# A nanobody against a molybdopterin synthase sulfur carrier subunit

A histidine on an accessible β-strand is the landmark of this site on the molybdopterin synthase sulfur carrier subunit of *Candidatus* Aeolococcus gillhamiae. The structures and binding effects described here all came from computation, not experiment.

Target sequence: MTGSAPPLEIRVLLFGMLRERLHAARLCIHEPVATVSELWDVVTTGRPDVATTRGSVRCACNLEYCQWDAPLTNGDEVAFMPPVCGG

Starting nanobody, numbered sequentially like the target: EVQLVESGGGLVQPGGSLRLSCAASGRTSNTYNIGWYRQAPGKGRELVAGIEVARDETGYADSVKGRFTISRDNAKNTLYLQMNSLRPEDTAVYYCAFLLVRRDGDVLDLSLYWGQGTLVTVSS

The predicted pose of the binder on its target:
Amino acid sequence: MTGSAPPLEIRVLLFGMLRERLHAARLCIHEPVATVSELWDVVTTGRPDVATTRGSVRCACNLEYCQWDAPLTNGDEVAFMPPVCGG
Amino acid sequence: EVQLVESGGGLVQPGGSLRLSCAASGRTSNTYNIGWYRQAPGKGRELVAGIEVARDETGYADSVKGRFTISRDNAKNTLYLQMNSLRPEDTAVYYCAFLLVRRDGDVLDLSLYWGQGTLVTVSS
């Protein structure tokens, strides 16, 4: 082993009510998250009221819509996009 | 940098109560958010209660609202989860988590720390 694995660096962009409720537009996560779903869990730690909105949130990885089980690679950028008005 | 140790789990009858504790050591001055998660056998990890530290606001998953209370004692650097009216569905390993923050310009740099977990079994 060449020592510890390098930490993953994942950039996160938050929009709409996620930006408002989480009080941040841009995050940098240095956790060994494997999927978009795990990234969401880190981002929403301490806010179960926000975490439960996942079913209405769309995610994109590197400017392409993705599934919650999509794998992550160092340097990826993930956007979480809540619904716009009207449902 | 942060070590978390949960305690207080055990076997309890439906309708009973338990109080979980999470002792934190190391540097916690830059804590962004704090939470309790649980993981039932064969299921994913679920966030059940949390504190937004800057605003000292608590939140709960619908499944535990009204039954569980999250609190903390800053002097003891300890997080608590009071669990009342326990149900068999609450059986899980419970984990505390601290989300630490470092500001780098206009970006929040977040790191998550977990404890080892404490088992809660609710069975008649």

The nanobody's CDR3 ran along the target strand from Arg26 to Glu31, which includes that histidine, His30. CDR1, CDR2 and the framework met the target around Leu22 and His23 and from Asp41 to Pro48. Each mutant changed one nanobody residue in the incumbent, the best design up to that point.

## The strand and the Gly46 loop

Leu110Tyr replaced a CDR3 leucine that lay against target Leu27 and Ile29 and made backbone hydrogen bonds with Cys28 and His30. It was predicted to impair binding severely. No reliable binding arrangement emerged, perhaps because the ring was too large for this hydrophobic spot.

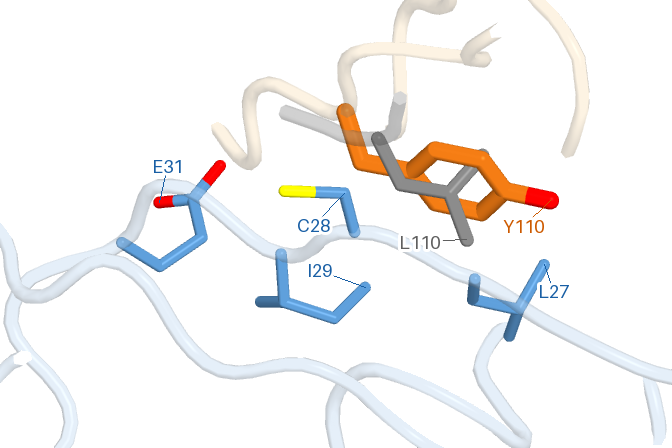
Leu110Tyr beside target Leu27, Cys28, Ile29 and Glu31, with the old side chain gray, the new one orange and target residues blue. Dashes in these pictures mark polar contacts in a single prediction; a bond that most other predictions lack is treated as absent in the text.

Gly50Lys added a long, charged side chain to CDR2, where glycine had only grazed target Gly46 and Pro48. The modelled interaction got much weaker. The complex could not be placed with confidence, suggesting that lysine had no room.

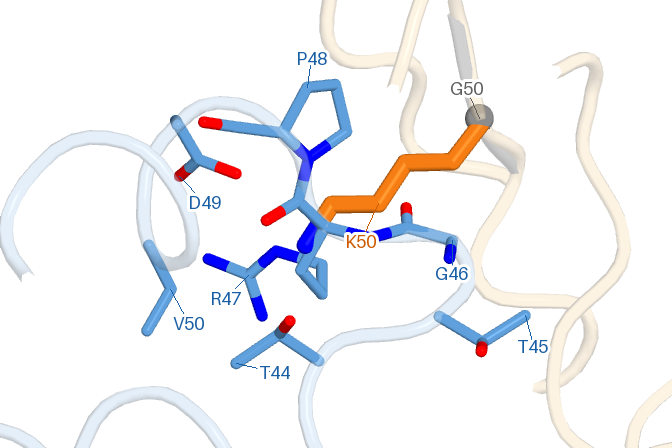
Gly50Lys, laid onto the earlier design's pose, with target Thr44 to Val50.

Asp109His changed a CDR3 residue that touched and hydrogen-bonded to target His30. This substitution was expected to enhance affinity greatly, and the mutant became the incumbent. His109 kept both interactions and also reached Cys28, which nanobody Val107 ceased to touch. The ring probably covered the strand better while still offering a polar partner.

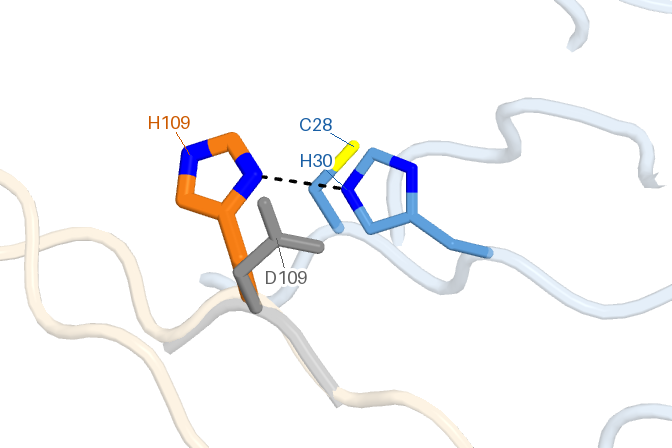
Asp109His with target Cys28 and His30.

Ile34Phe enlarged a CDR1 residue that scarcely met target Thr45 and Gly46. Predicted binding was essentially unchanged, and isoleucine stayed. Phenylalanine remained just as peripheral.

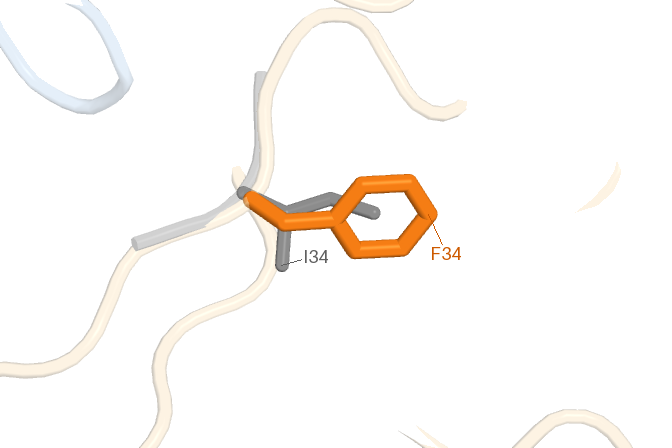
Ile34Phe, with no target residue close enough to draw.

Leu108Arg altered a CDR3 residue resting on target Ala24 and Leu27, its backbone hydrogen-bonded to Arg26 and Cys28. Affinity was expected to fall sharply. Arginine kept the backbone bonds and Ala24, and added a hydrogen bond to the His23 backbone, but both it and nanobody Val107 lost Leu27. The new bond apparently could not repay the lost hydrophobic packing.

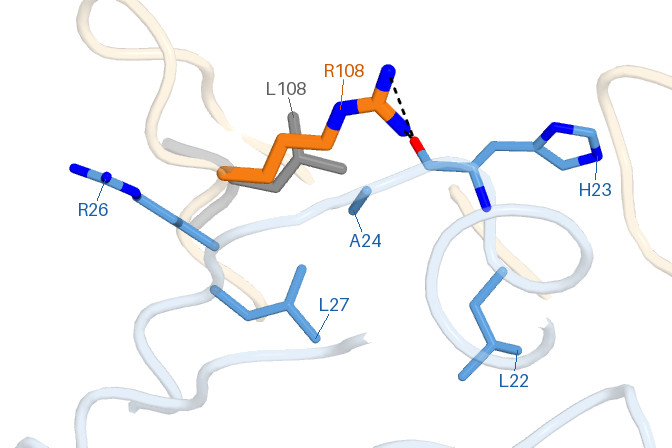
Leu108Arg with target Leu22, His23, Ala24, Arg26 and Leu27.

Gly50Thr put a short, branched residue where glycine skirted target Gly46 and Pro48. It was predicted to impair binding heavily. Like lysine, it gave no dependable complex, so charge alone was unlikely to be the problem.

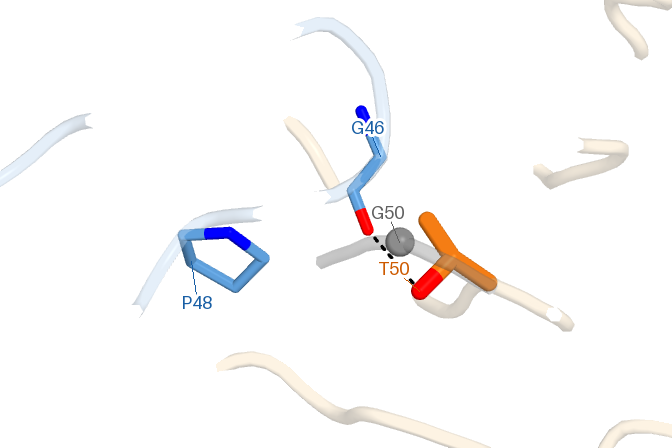
Gly50Thr with target Gly46 and Pro48.

## The CDR3 side chains and their surroundings

Val107Tyr enlarged a residue in contact with target Arg26 and Leu27. The modelled interaction got weaker. Tyrosine retained both partners and added Arg11 and Cys28, so the contacts did not explain the loss.

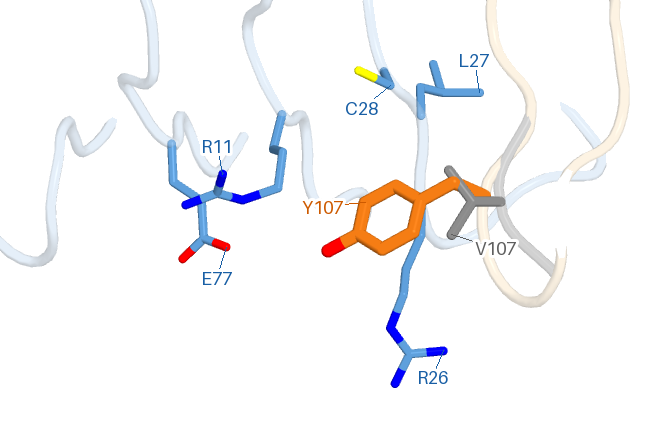
Val107Tyr with target Arg11, Arg26, Leu27, Cys28 and Glu77.

Leu112Glu replaced a leucine that sat against target Glu31 and Val42 and made a backbone hydrogen bond to Glu31. The substitution was expected to reduce affinity greatly. The binding mode became uncertain, plausibly because a carboxylate suited neither the greasy valine nor the like-charged glutamate.

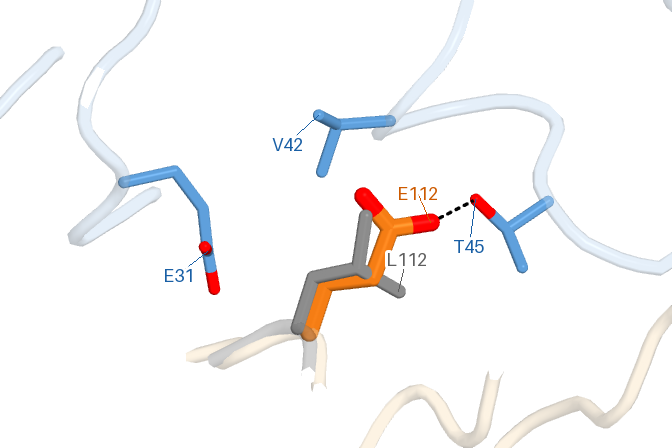
Leu112Glu with target Glu31, Val42 and Thr45.

Leu108Val shortened the side chain spanning target Ala24 and Leu27. Here the modelled interaction got far weaker. Valine held Leu27 and the backbone bonds but lost Ala24. Elsewhere in the nanobody, Val107 came away from Arg26 and Leu27, while Tyr37 gained packing against Thr45. Leucine's reach evidently mattered as well as its hydrophobicity.

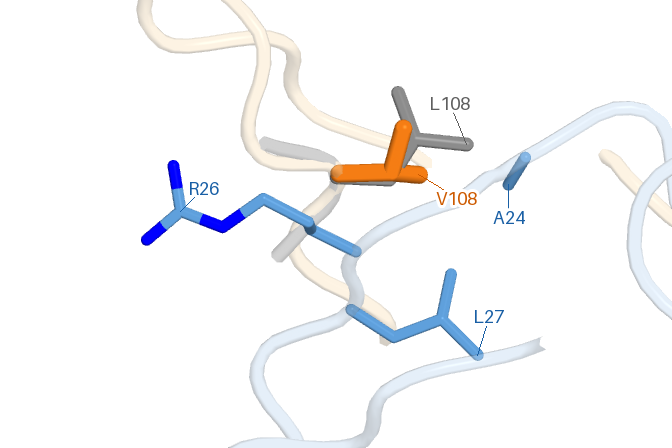
Leu108Val with target Ala24, Arg26 and Leu27.

Gly50Ser made a small addition at the glycine bordering target Gly46 and Pro48. It was predicted to impair binding drastically. Even serine left the pose unresolved, pointing to very tight space or a backbone shape that needs glycine.

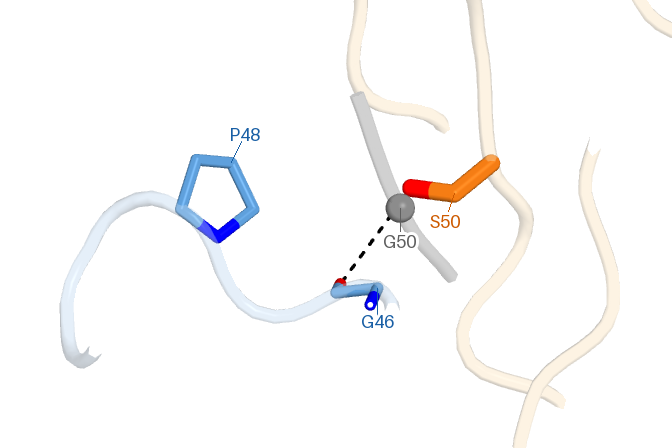
Gly50Ser with target Gly46 and Pro48.

## Arg47, His23 and the neighbouring strand

Glu52Trp removed a CDR2 glutamate that lay against target Arg47 and formed a salt bridge with it. Expected affinity dropped steeply. Tryptophan touched His23 and Arg47; nanobody Ile51 gained a backbone hydrogen bond to Gly46, Tyr37 packed against Thr45, and Asn33 lost Gly46. These gains seemingly could not replace the charge pair.

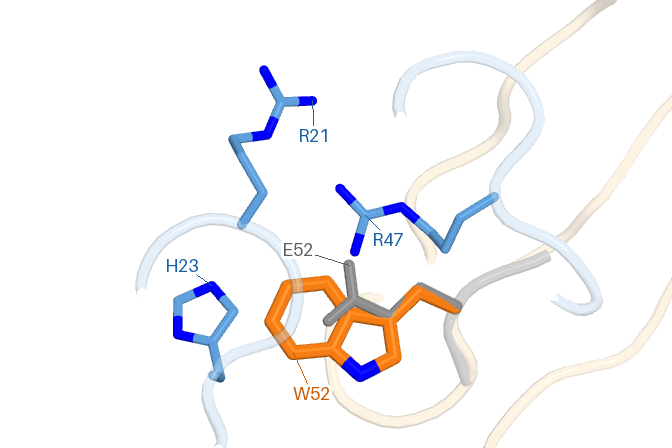
Glu52Trp with target Arg21, His23 and Arg47.

Val107Glu put an acid in place of the valine touching target Arg26 and Leu27. It was expected to reduce affinity. Despite the nearby arginines, glutamate formed no salt bridge and merely brushed Arg11. Nanobody Leu108 also lost its backbone bond to Arg26, suggesting that valine helped seat this end of the strand.

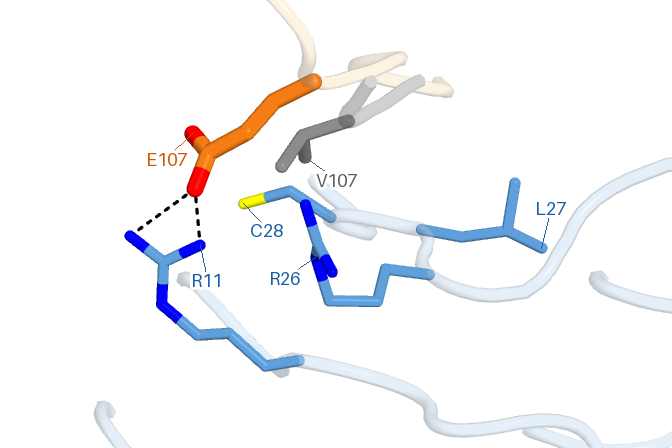
Val107Glu with target Arg11, Arg26, Leu27 and Cys28.

Leu110Trp brought a bulky ring to the position lying against target Leu27 and Ile29. The modelled interaction got much weaker. As with tyrosine, no trustworthy complex formed, consistent with a spot that fits leucine but not large aromatics.

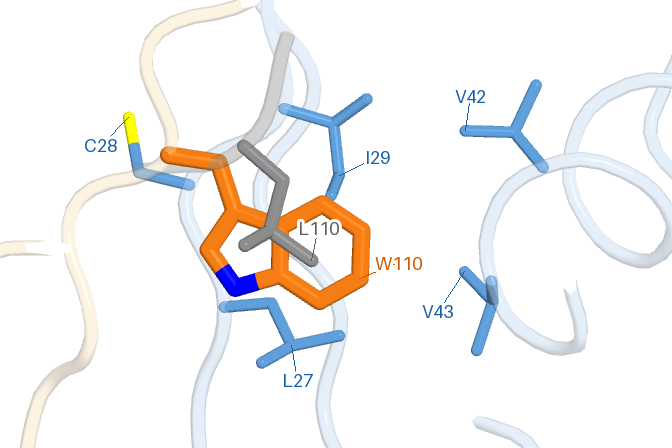
Leu110Trp with target Leu27, Cys28, Ile29, Val42 and Val43.

Gly50Ile placed a hydrophobic group where glycine lightly met target Gly46 and Pro48. It was predicted to impair binding severely. The pose was again uncertain, so charged, polar and nonpolar side chains had all fared alike.

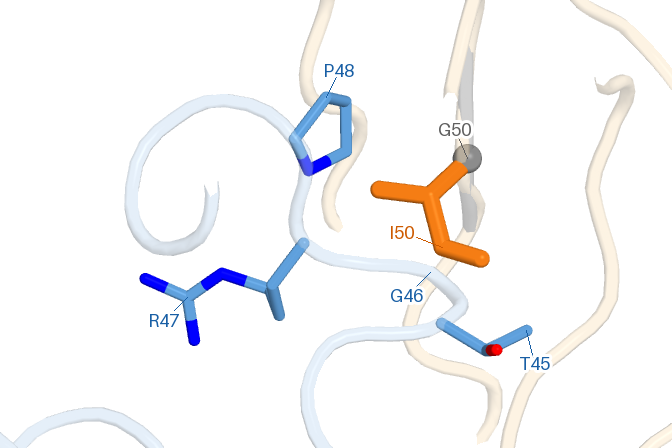
Gly50Ile, laid onto the earlier design's pose, with target Thr45, Gly46, Arg47 and Pro48.

Arg55Leu replaced a CDR2 arginine that both touched and hydrogen-bonded to target His23. This was expected to reduce affinity. Leucine preserved the packing but not the hydrogen bond, which was the likely cost.

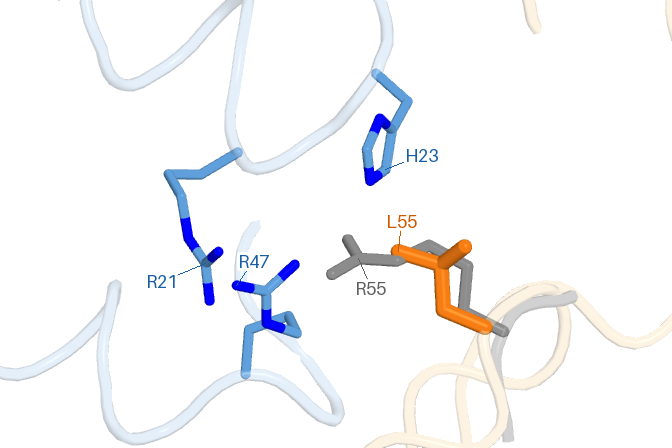
Arg55Leu with target Arg21, His23 and Arg47.

## The CDR1 contacts and the Arg26 end of the strand

Asn33Tyr enlarged a CDR1 residue that nestled against target Thr45 and Gly46 and hydrogen-bonded to the Thr45 backbone. The modelled interaction got far weaker. No convincing arrangement was found; the ring probably could not fit where the small amide had bonded.

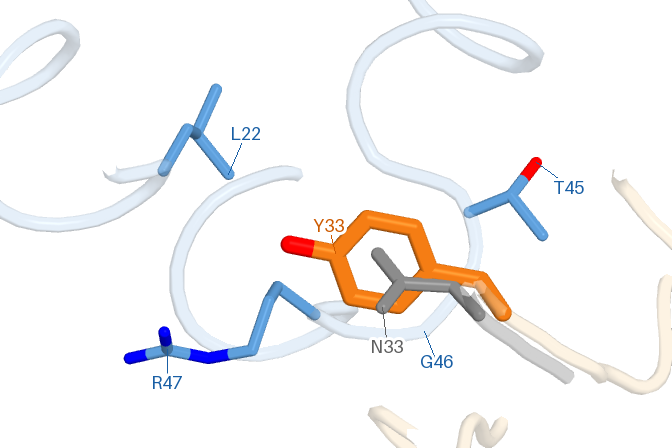
Asn33Tyr with target Leu22, Thr45, Gly46 and Arg47.

Tyr32Met removed a CDR1 tyrosine that hydrogen-bonded to the backbone of target Leu22. It was predicted to improve binding, and the mutant became the incumbent, carrying His109 forward. Methionine only skimmed Leu22, but other nanobody residues shifted. Asn33 traded packing against Thr45 and Gly46 for Arg47, while Tyr37 settled against Thr45 and moved its backbone-directed hydrogen bond from Asp41 to Gly46. The benefit may have come from this resettling.

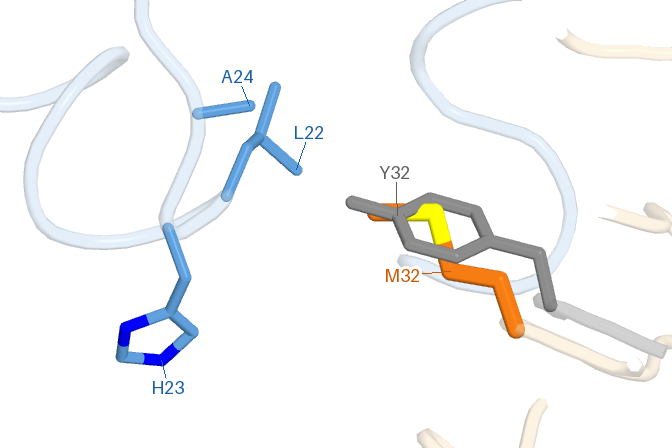
Tyr32Met with target Leu22, His23 and Ala24.

Val107Gly stripped away the side chain resting on target Arg26 and Leu27. The substitution was expected to reduce affinity greatly. Glycine made no lasting contact. Nanobody Leu108 lost Ala24 and its backbone bond to Arg26, and His109 lost its hydrogen bond to His30, although Glu52 gained one to His23. Less packing and a more flexible backbone probably loosened the strand pairing.

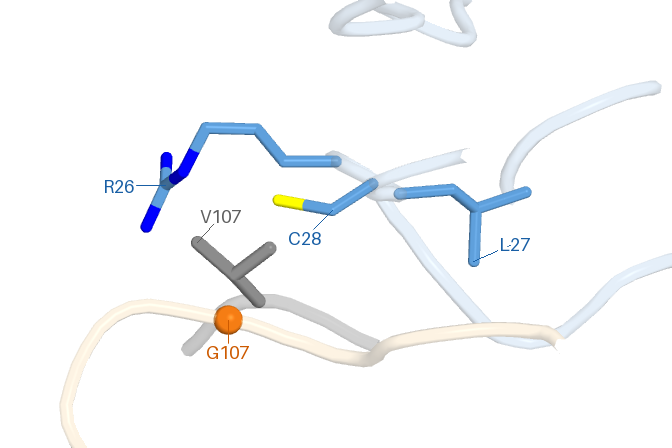
Val107Gly with target Arg26, Leu27 and Cys28.

## The whole interface

The best design was Asp109His + Tyr32Met. It had a confidently modelled interface and was predicted to bind far better than the starting nanobody.

Final sequence: EVQLVESGGGLVQPGGSLRLSCAASGRTSNTMNIGWYRQAPGKGRELVAGIEVARDETGYADSVKGRFTISRDNAKNTLYLQMNSLRPEDTAVYYCAFLLVRRDGDVLHLSLYWGQGTLVTVSS

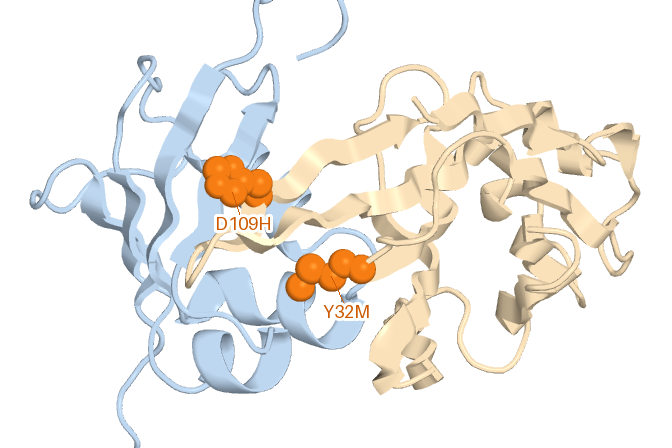
The final complex, with the target pale blue, the nanobody pale orange and the side chains of Met32 and His109 as orange spheres.

The predictions favored a CDR3 paired backbone to backbone with target Arg26, Cys28 and His30. Along it, they preferred a compact valine at nanobody position 107, leucines at 108, 110 and 112 against the target's hydrophobic side chains, and histidine at 109 over Cys28 and His30.

Away from the strand, they favored nanobody Glu52 pairing with target Arg47, Arg55 hydrogen-bonding to His23, a small Asn33 at the Thr45 backbone, and methionine over tyrosine at 32. Nanobody Tyr37, Leu47 and Leu99 also contacted the target between Thr45 and Pro48, but were never varied.

The changes to avoid, by these predictions, were adding a side chain at nanobody position 50, large rings at 33, 52, 107 or 110, charges at 107, 108 or 112, and shortening 107 or 108. Extra contacts alone did not ensure stronger predicted binding.